Student: What is the target, and where on it does the binder sit?

Tutor: It is the regulatory protein RecX from Treponema, possibly just one domain. The site is a mostly helical surface with adjoining loops, including the start of the chain. Every structure and outcome we discuss is a model's prediction, plausible but untested by experiment.

Student: Here is the target: MGTRPTDEQYGAVCFACRCYEAECVAVRLLARSETSAQQLGFKLLKRGFEKRVVESVFPVLKRYSWLDDTRFARAWLRNRVDSRPASRAQLLGELKRRGVSHADAEGALDLLFQEQDEETLCLRLLEKLRRRGYGPHTLQRALQRRQFSPSLVRRCLAVETEGA

And here is the starting design, an 83-residue minibinder: MAEEEIREILEAAEGGMSPEEIIDLLRSHGFYRFAELLEEAIDVLFSVDGGISREEVRRIFIQFVRNLLEYRRDAEELRRRFQ

Co-folded model of the target and the binder:
């Protein structure tokens, strides 16, 4: 009781307490919704946790598989393509903007496209746009805007004219 | 199970336990890492110039246990999701 802590002891206790607090916040954020590691790190920094504290939290979360960028990307892709179909190239760019590494994004896209191909997504989009009254050249422009290749766009439009 | 145990600890602590008694209660329930952290922290907190009262330390420790309850709840949700 009569011994003053050294500056190093004081600093170590403060750091450990901050790491505990950051872990509590991180687990709370993950329990509410899945995020990428980059998004989680940004949210912790925004709450005032310093970088070395934030970095201490990630290994624990990854060890328990509570933080997993590939799993995040797969879940995000499934929800994303259901509402607005898009090409592989567009989806890759969108995942990278959400903090997913190139390797993890490619892996998640590989898994998505094992279950359905890009032509199927293109045809789904074309069907949705036709129901909304789009004509042939506005269909072509809309598909190209979503970065479907010109050859794929031509094949998809040709399939629809053959069925008539 | 572990959440109910922490809740019982929190209720006991709020019922008038000293900071040292809170540490001992956590240790007796197997929360050794957290008990050790608080034991180191109590030495630092009582050494701060200008003095932190024992009641202030007690309130800090109660908040620590409250955070542990929330942490346990959130972690259990994640375990259920990602088993």
């Amino acid at each position: 009781m009569g011994t003053r802590p050294t500056d190093e002891q004081y600093g170590a206790v403060c750091f450990a307490c901050r790491c505990y607090e950051a872990e509590c916040v991180a687990v709370r954020l993950l329990a509410r919704s899945e995020t990428s590691a980059q998004q989680l790190g940004f949210k912790l920094l925004k709450r005032g946790f310093e970088k070395r504290v934030v970095e201490s939290v990630f290994p624990v979360l990854k060890r328990y598989s509570w933080l997993d960028d590939t799993r995040f990307a797969r879940a995000w892709l499934r929800n994303r393509v259901d509402s607005r179909p898009a090409s592989r190239a567009q989806l890759l760019g969108e995942l990278k903007r959400r903090g997913v590494s190139h390797a993890d994004a490619e892996g998640a896209l590989d898994l998505l496209f094992q279950e359905q191909d890009e032509e199927t997504l293109c045809l789904r989009l074309l069907e949705k746009l036709r129901r909304r009254g789009y004509g042939p050249h506005t269909l072509q422009r809309a598909l190209q805007r979503r970065q479907f290749s010109p050859s794929l766009v031509r094949r998809c439009l040709a399939v629809e004219t053959e069925g008539a | 199970m572990a959440e109910e145990e922490i809740r019982e600890i929190l209720e006991a602590a709020e019922g008038g336990m000293s900071p040292e008694e809170i540490i001992d209660l956590l240790r007796s329930h197997g929360f050794y890492r957290f008990a050790e952290l608080l034991e180191e922290a109590i030495d630092v907190l009582f050494s701060v110039d200008g003095g932190i009262s024992r009641e202030e330390v007690r309130r800090i420790f109660i908040q620590f246990v409250r955070n542990l309850l929330e942490y346990r709840r959130d972690a259990e949700e994640l375990r259920r999701r990602f088993q």

The binder's third and fourth helices face the target. With this design as the reference, what does Y71K/F82N do?

Tutor: The binder's Tyr71 hydrogen-bonds to target Glu23 and rests against Cys24 and Val27, while its Phe82 touches target Trp66 and Arg71. The variant ranks far worse, with no reliable placement. Losing either aromatic ring could be responsible.

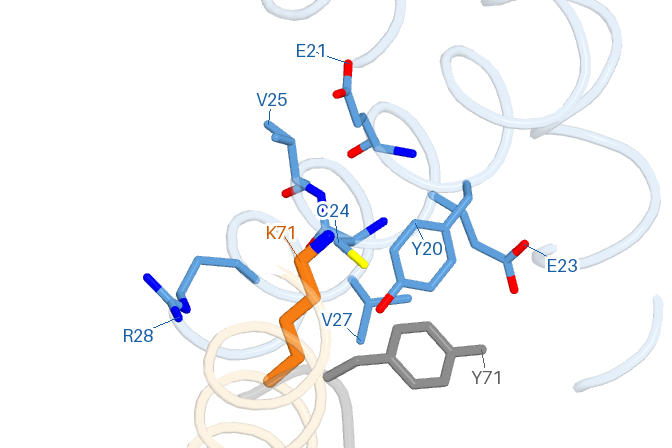
Y71K overlaid on the reference pose, with the old side chain gray, the new one orange, and target residues including Glu23, Cys24 and Val27 blue. Throughout, dashed lines are the polar contacts of just the one model drawn; the text goes by what most predictions agree on, which may be fewer bonds.

Student: What about A75L?

Tutor: Binder Ala75 lies against target Trp66. Leucine comes out far behind in the prediction, and the pose becomes uncertain. It may crowd this spot, at least with these neighbors.

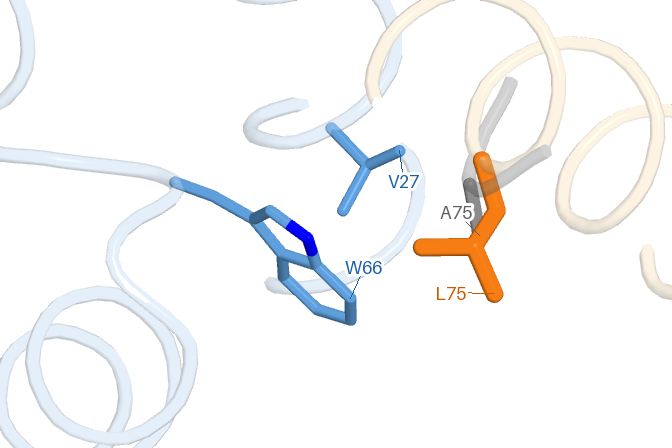
A75L beside target Val27 and Trp66.

Student: And Y71K alone?

Tutor: This removes the ring that meets target Glu23, Cys24 and Val27. It ranks far worse, again without a dependable pose. Lysine could pair with Glu23, but apparently cannot replace a broad, flat surface.

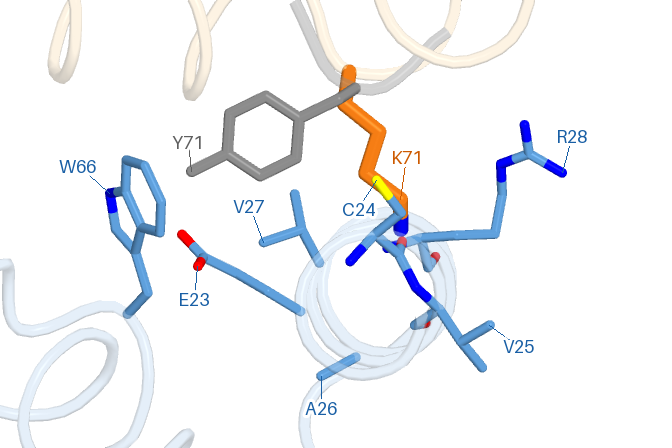
Y71K overlaid on the reference pose near target Glu23, Cys24 and Val27.

Student: The opposite charge, Y71E?

Tutor: The same tyrosine contacts are at stake, and the design falls far behind, with no trustworthy placement. Since both charges fare badly, the missing ring is the likely common cause.

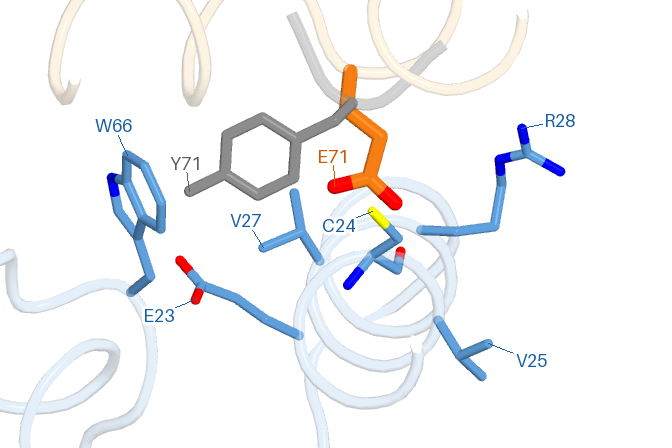
Y71E overlaid on the reference pose near target Glu23, Cys24 and Val27.

Student: How does E70Y/F82E fare?

Tutor: Binder Glu70 forms a salt bridge with target Arg28, and Phe82 leans on target Trp66 and Arg71. The pair ranks worse. The pose shifts and neither new residue keeps a steady contact, so either loss might matter.

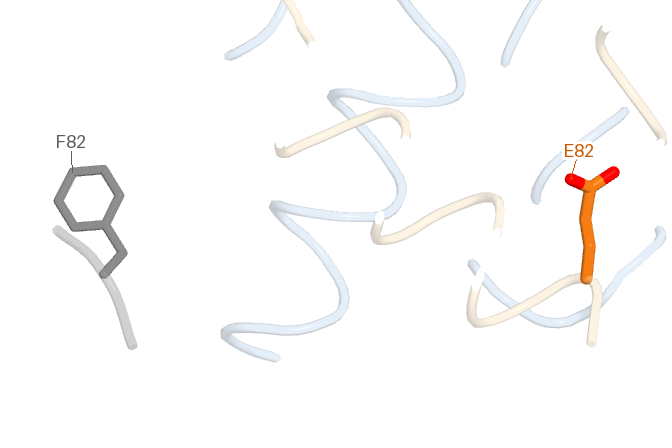
F82E with the old binder overlaid on the new pose, and no target residue near enough to draw.

Student: What happens with A41M/L68E?

Tutor: Binder Ala41 only grazes target Val13, and Leu68 has a backbone hydrogen bond with target Tyr20. This comes out ahead in the prediction and becomes the reference. Met41 reaches target Cys17, while Glu68 keeps the backbone bond and adds another to Tyr20, although binder Phe64 loses its own. Added packing or the new bond could explain the gain.

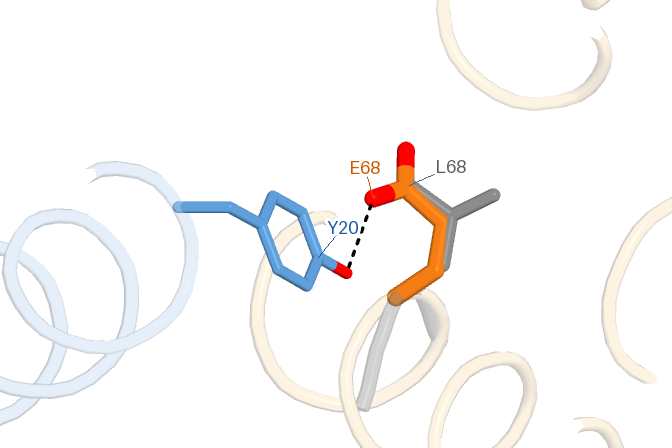
L68E beside target Tyr20.

Student: On that design, N67M?

Tutor: Binder Asn67 just brushes target Tyr20 and Cys24. Methionine ranks better and is carried into the reference. It settles against target Tyr20, Glu21 and Cys24, so a longer, nonpolar side chain probably fills space that asparagine leaves open.

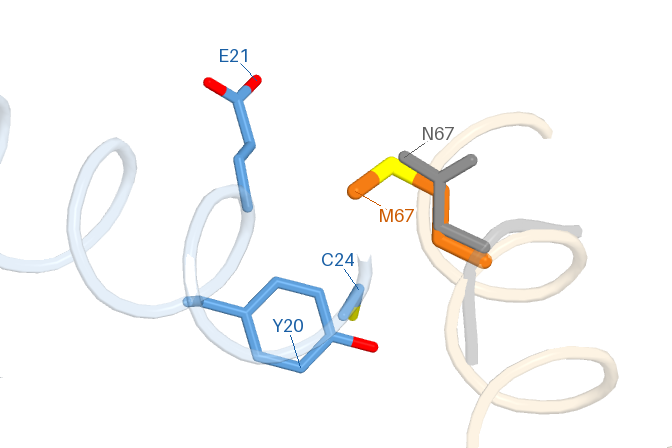
N67M among target Tyr20, Glu21 and Cys24.

Student: What does E68K do?

Tutor: Binder Glu68 makes two hydrogen bonds with target Tyr20. The replacement comes out behind. Lysine hardly reaches that residue, and both bonds disappear. Glutamate can accept a bond from a tyrosine hydroxyl and charged lysine cannot, which may be the difference.

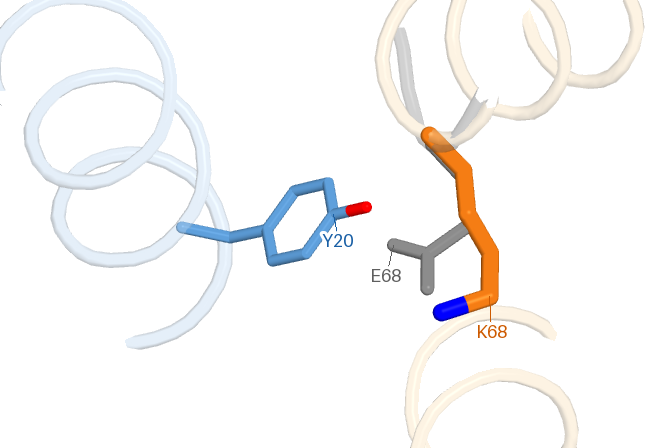
E68K beside target Tyr20.

Student: And L37H/S47W?

Tutor: In the reference, binder Leu37 touches target Ala16 and Tyr20, while Ser47 hydrogen-bonds to the backbone of target Thr3 and touches Pro5. Together they rank worse. His37 trades Tyr20 for Cys17, and Trp47 lies along Thr3, Arg4 and Pro5 without the bond. The extra surface seems not to compensate, though neither replacement is isolated.

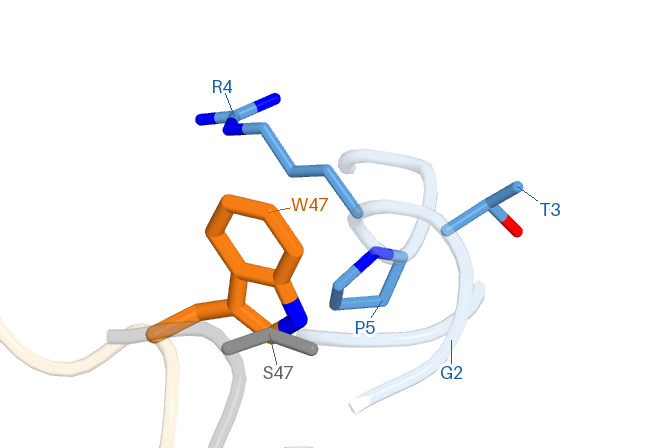
S47W beside target Thr3, Arg4 and Pro5.

Student: What about A75L/L78I?

Tutor: Binder Ala75 meets target Trp66, and Leu78 nestles among target Val27, Leu30, Ala31 and Trp66. The prediction is about level, so the reference stays. Leu75 touches Val27 and Trp66, while binder Ile78 and Phe82 let go of Trp66. Leucine can therefore fit at 75. Isoleucine may make room, but the reference has also changed since round two.

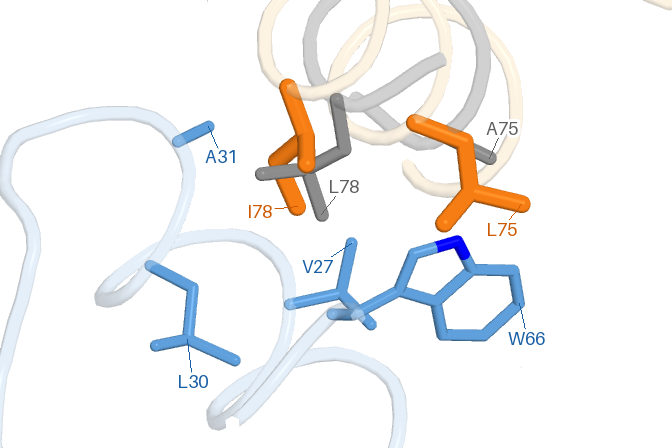
A75L/L78I near target Val27, Leu30, Ala31 and Trp66.

Student: How about E40D/A75P?

Tutor: Binder Glu40 skims target Val13, and Ala75 sits against target Trp66. This variant ranks far worse and has no convincing pose. Proline inside a helix is the natural suspect, as it breaks backbone hydrogen bonding, but aspartate may contribute.

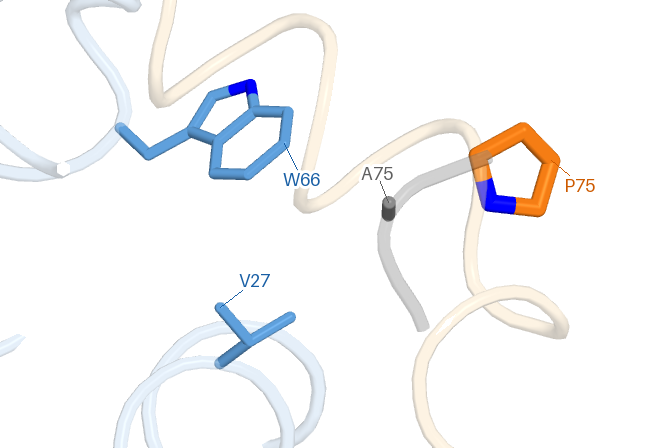
A75P overlaid on the reference pose near target Val27 and Trp66.

Student: And S47Q/L78I?

Tutor: Binder Ser47 bonds to target Thr3, and Leu78 fills the patch around target Val27 and Trp66. The ranking hardly moves. Gln47 loses the bond and only brushes the loop, while Ile78 keeps all of leucine's partners, suggesting that a similar hydrophobic residue serves there.

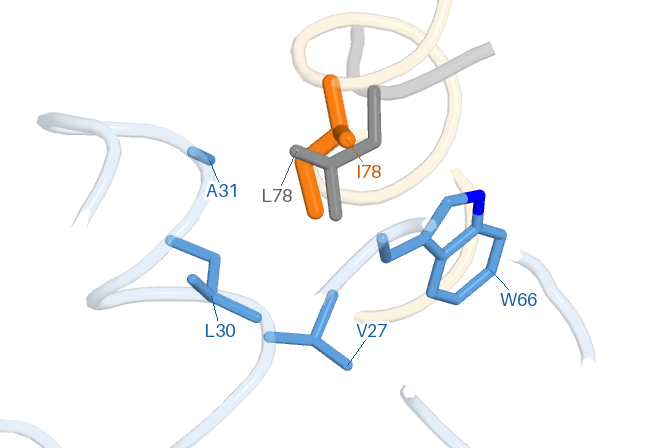
L78I among target Val27, Leu30, Ala31 and Trp66.

Student: What comes of L37E/A75G?

Tutor: Binder Leu37 covers target Ala16 and Tyr20, and Ala75 touches target Trp66. The design comes out far behind in the prediction. Glu37 holds no lasting contact and Gly75 scarcely meets the target. Binder Phe34 also leaves Tyr20, and Leu78 leaves Val27. A charge on a nonpolar patch and a helix-loosening glycine could both hurt.

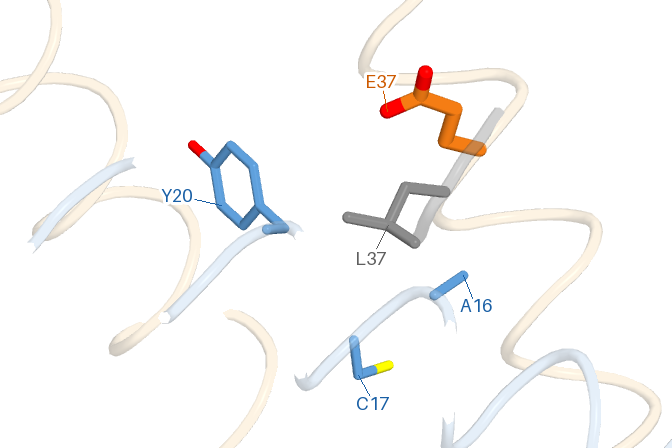
L37E near target Ala16, Cys17 and Tyr20.

Student: What about E40F/M41L?

Tutor: Binder Glu40 is only just in reach of target Val13, while Met41 rests on target Cys17. The pair ranks about the same. Phe40 spreads over target Ala12, Val13 and Ala16, but Leu41 makes only glancing contact. A gain and a loss may cancel.

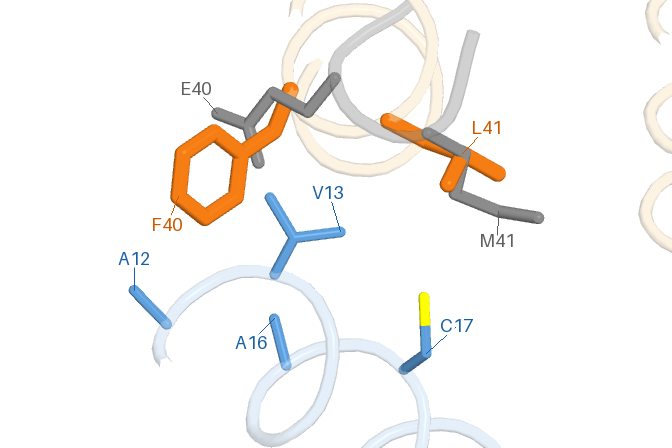
E40F/M41L near target Ala12, Val13, Ala16 and Cys17.

Student: And Y71A/L78M?

Tutor: Binder Tyr71 meets target Glu23, Cys24 and Val27, and Leu78 adjoins it on Val27. The result ranks far worse, with the placement unresolved. That fits the other losses of Tyr71, though methionine's share is unknown.

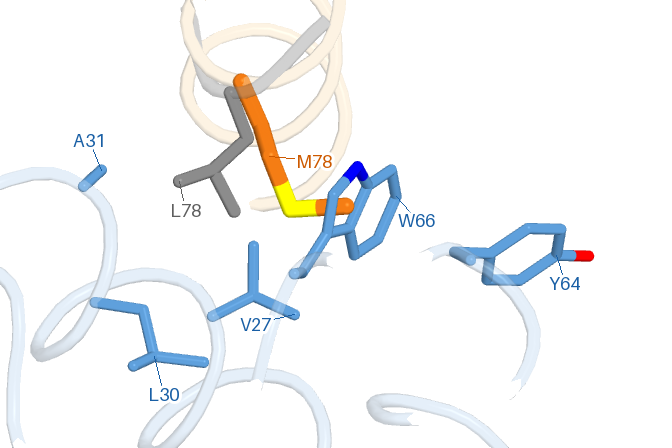
L78M overlaid on the reference pose near target Val27, Leu30, Ala31 and Trp66.

Student: What does L37V do?

Tutor: Binder Leu37 spans target Ala16 and Tyr20. Valine comes out behind. It makes no consistent contact, probably because it is too short, so being hydrophobic seems insufficient here.

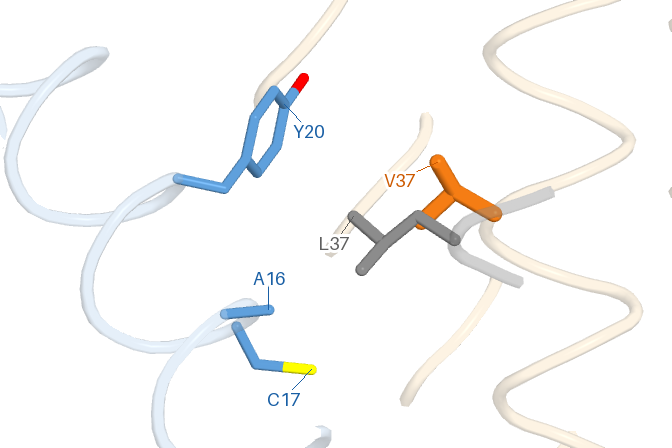
L37V near target Ala16, Cys17 and Tyr20.

Student: And S47Q by itself?

Tutor: Binder Ser47 has its bond to target Thr3 and its contact with Pro5. Glutamine leaves the ranking essentially unchanged. It keeps only Pro5, while binder Val48 and Phe64 pick up target Tyr10 and Cys17, respectively. The hydrogen bond appears dispensable.

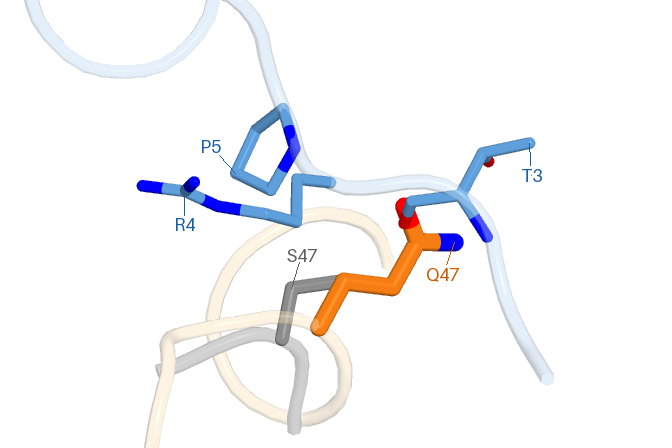
S47Q beside target Thr3, Arg4 and Pro5.

Student: How does E40H/F82M fare?

Tutor: Binder Glu40 grazes target Val13, and Phe82 lies on target Trp66 and Arg71. This is roughly a tie with the reference. His40 remains peripheral and Met82 keeps both partners, so position 82 may need nonpolar bulk more than a ring.

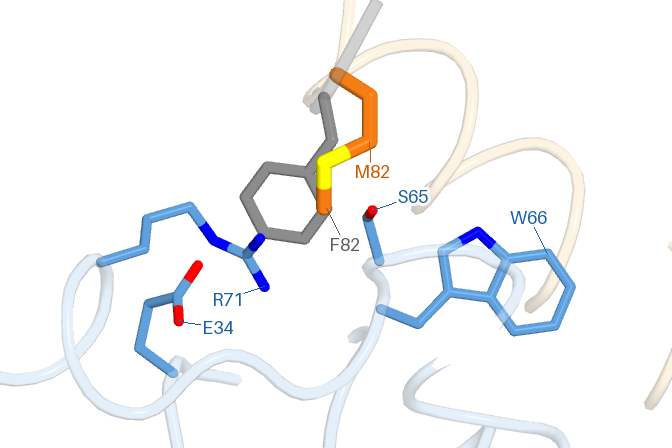
F82M beside target Trp66 and Arg71.

Student: Which design is best overall?

Tutor: The reference from round seven, carrying A41M/N67M/L68E. It ranks far better than the start, and its predicted interface is confident.

Its sequence is: MAEEEIREILEAAEGGMSPEEIIDLLRSHGFYRFAELLEEMIDVLFSVDGGISREEVRRIFIQFVRMELEYRRDAEELRRRFQ

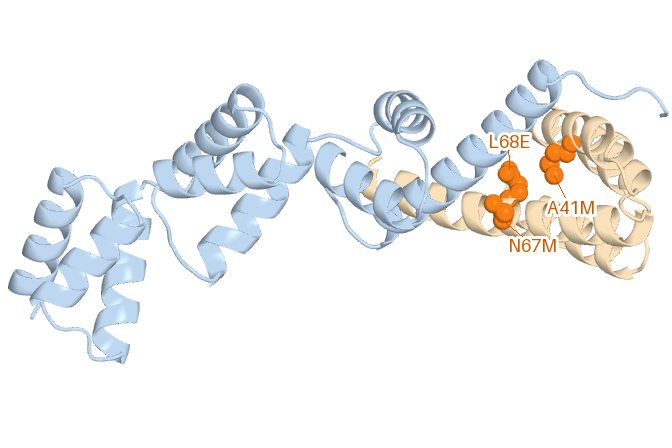
The final complex, with the target pale blue, the binder pale orange, and the side chains changed by A41M/N67M/L68E as orange spheres.

Student: So what does this target want from a binder?

Tutor: On the binder's fourth helix, the predictions favor tyrosine at 71 against target Glu23, Cys24 and Val27, methionine at 67 reaching target Tyr20, and glutamate over lysine at 68. Toward target Trp66, they favor alanine at 75, leucine or isoleucine at 78, and phenylalanine or methionine at 82. Binder Glu70 and Asp74 pair with target Arg28, though neither is tested alone.

On the third helix, they favor leucine at 37 over target Ala16 and Tyr20, and possibly methionine at 41 on target Cys17. Positions 40 and 47 look more forgiving.

They argue against replacing Tyr71, shortening Leu37, or adding leucine at 75 on its own to the starting design. With less certainty, because these come in pairs, avoid polar residues at 37 or 82 and proline or glycine at 75.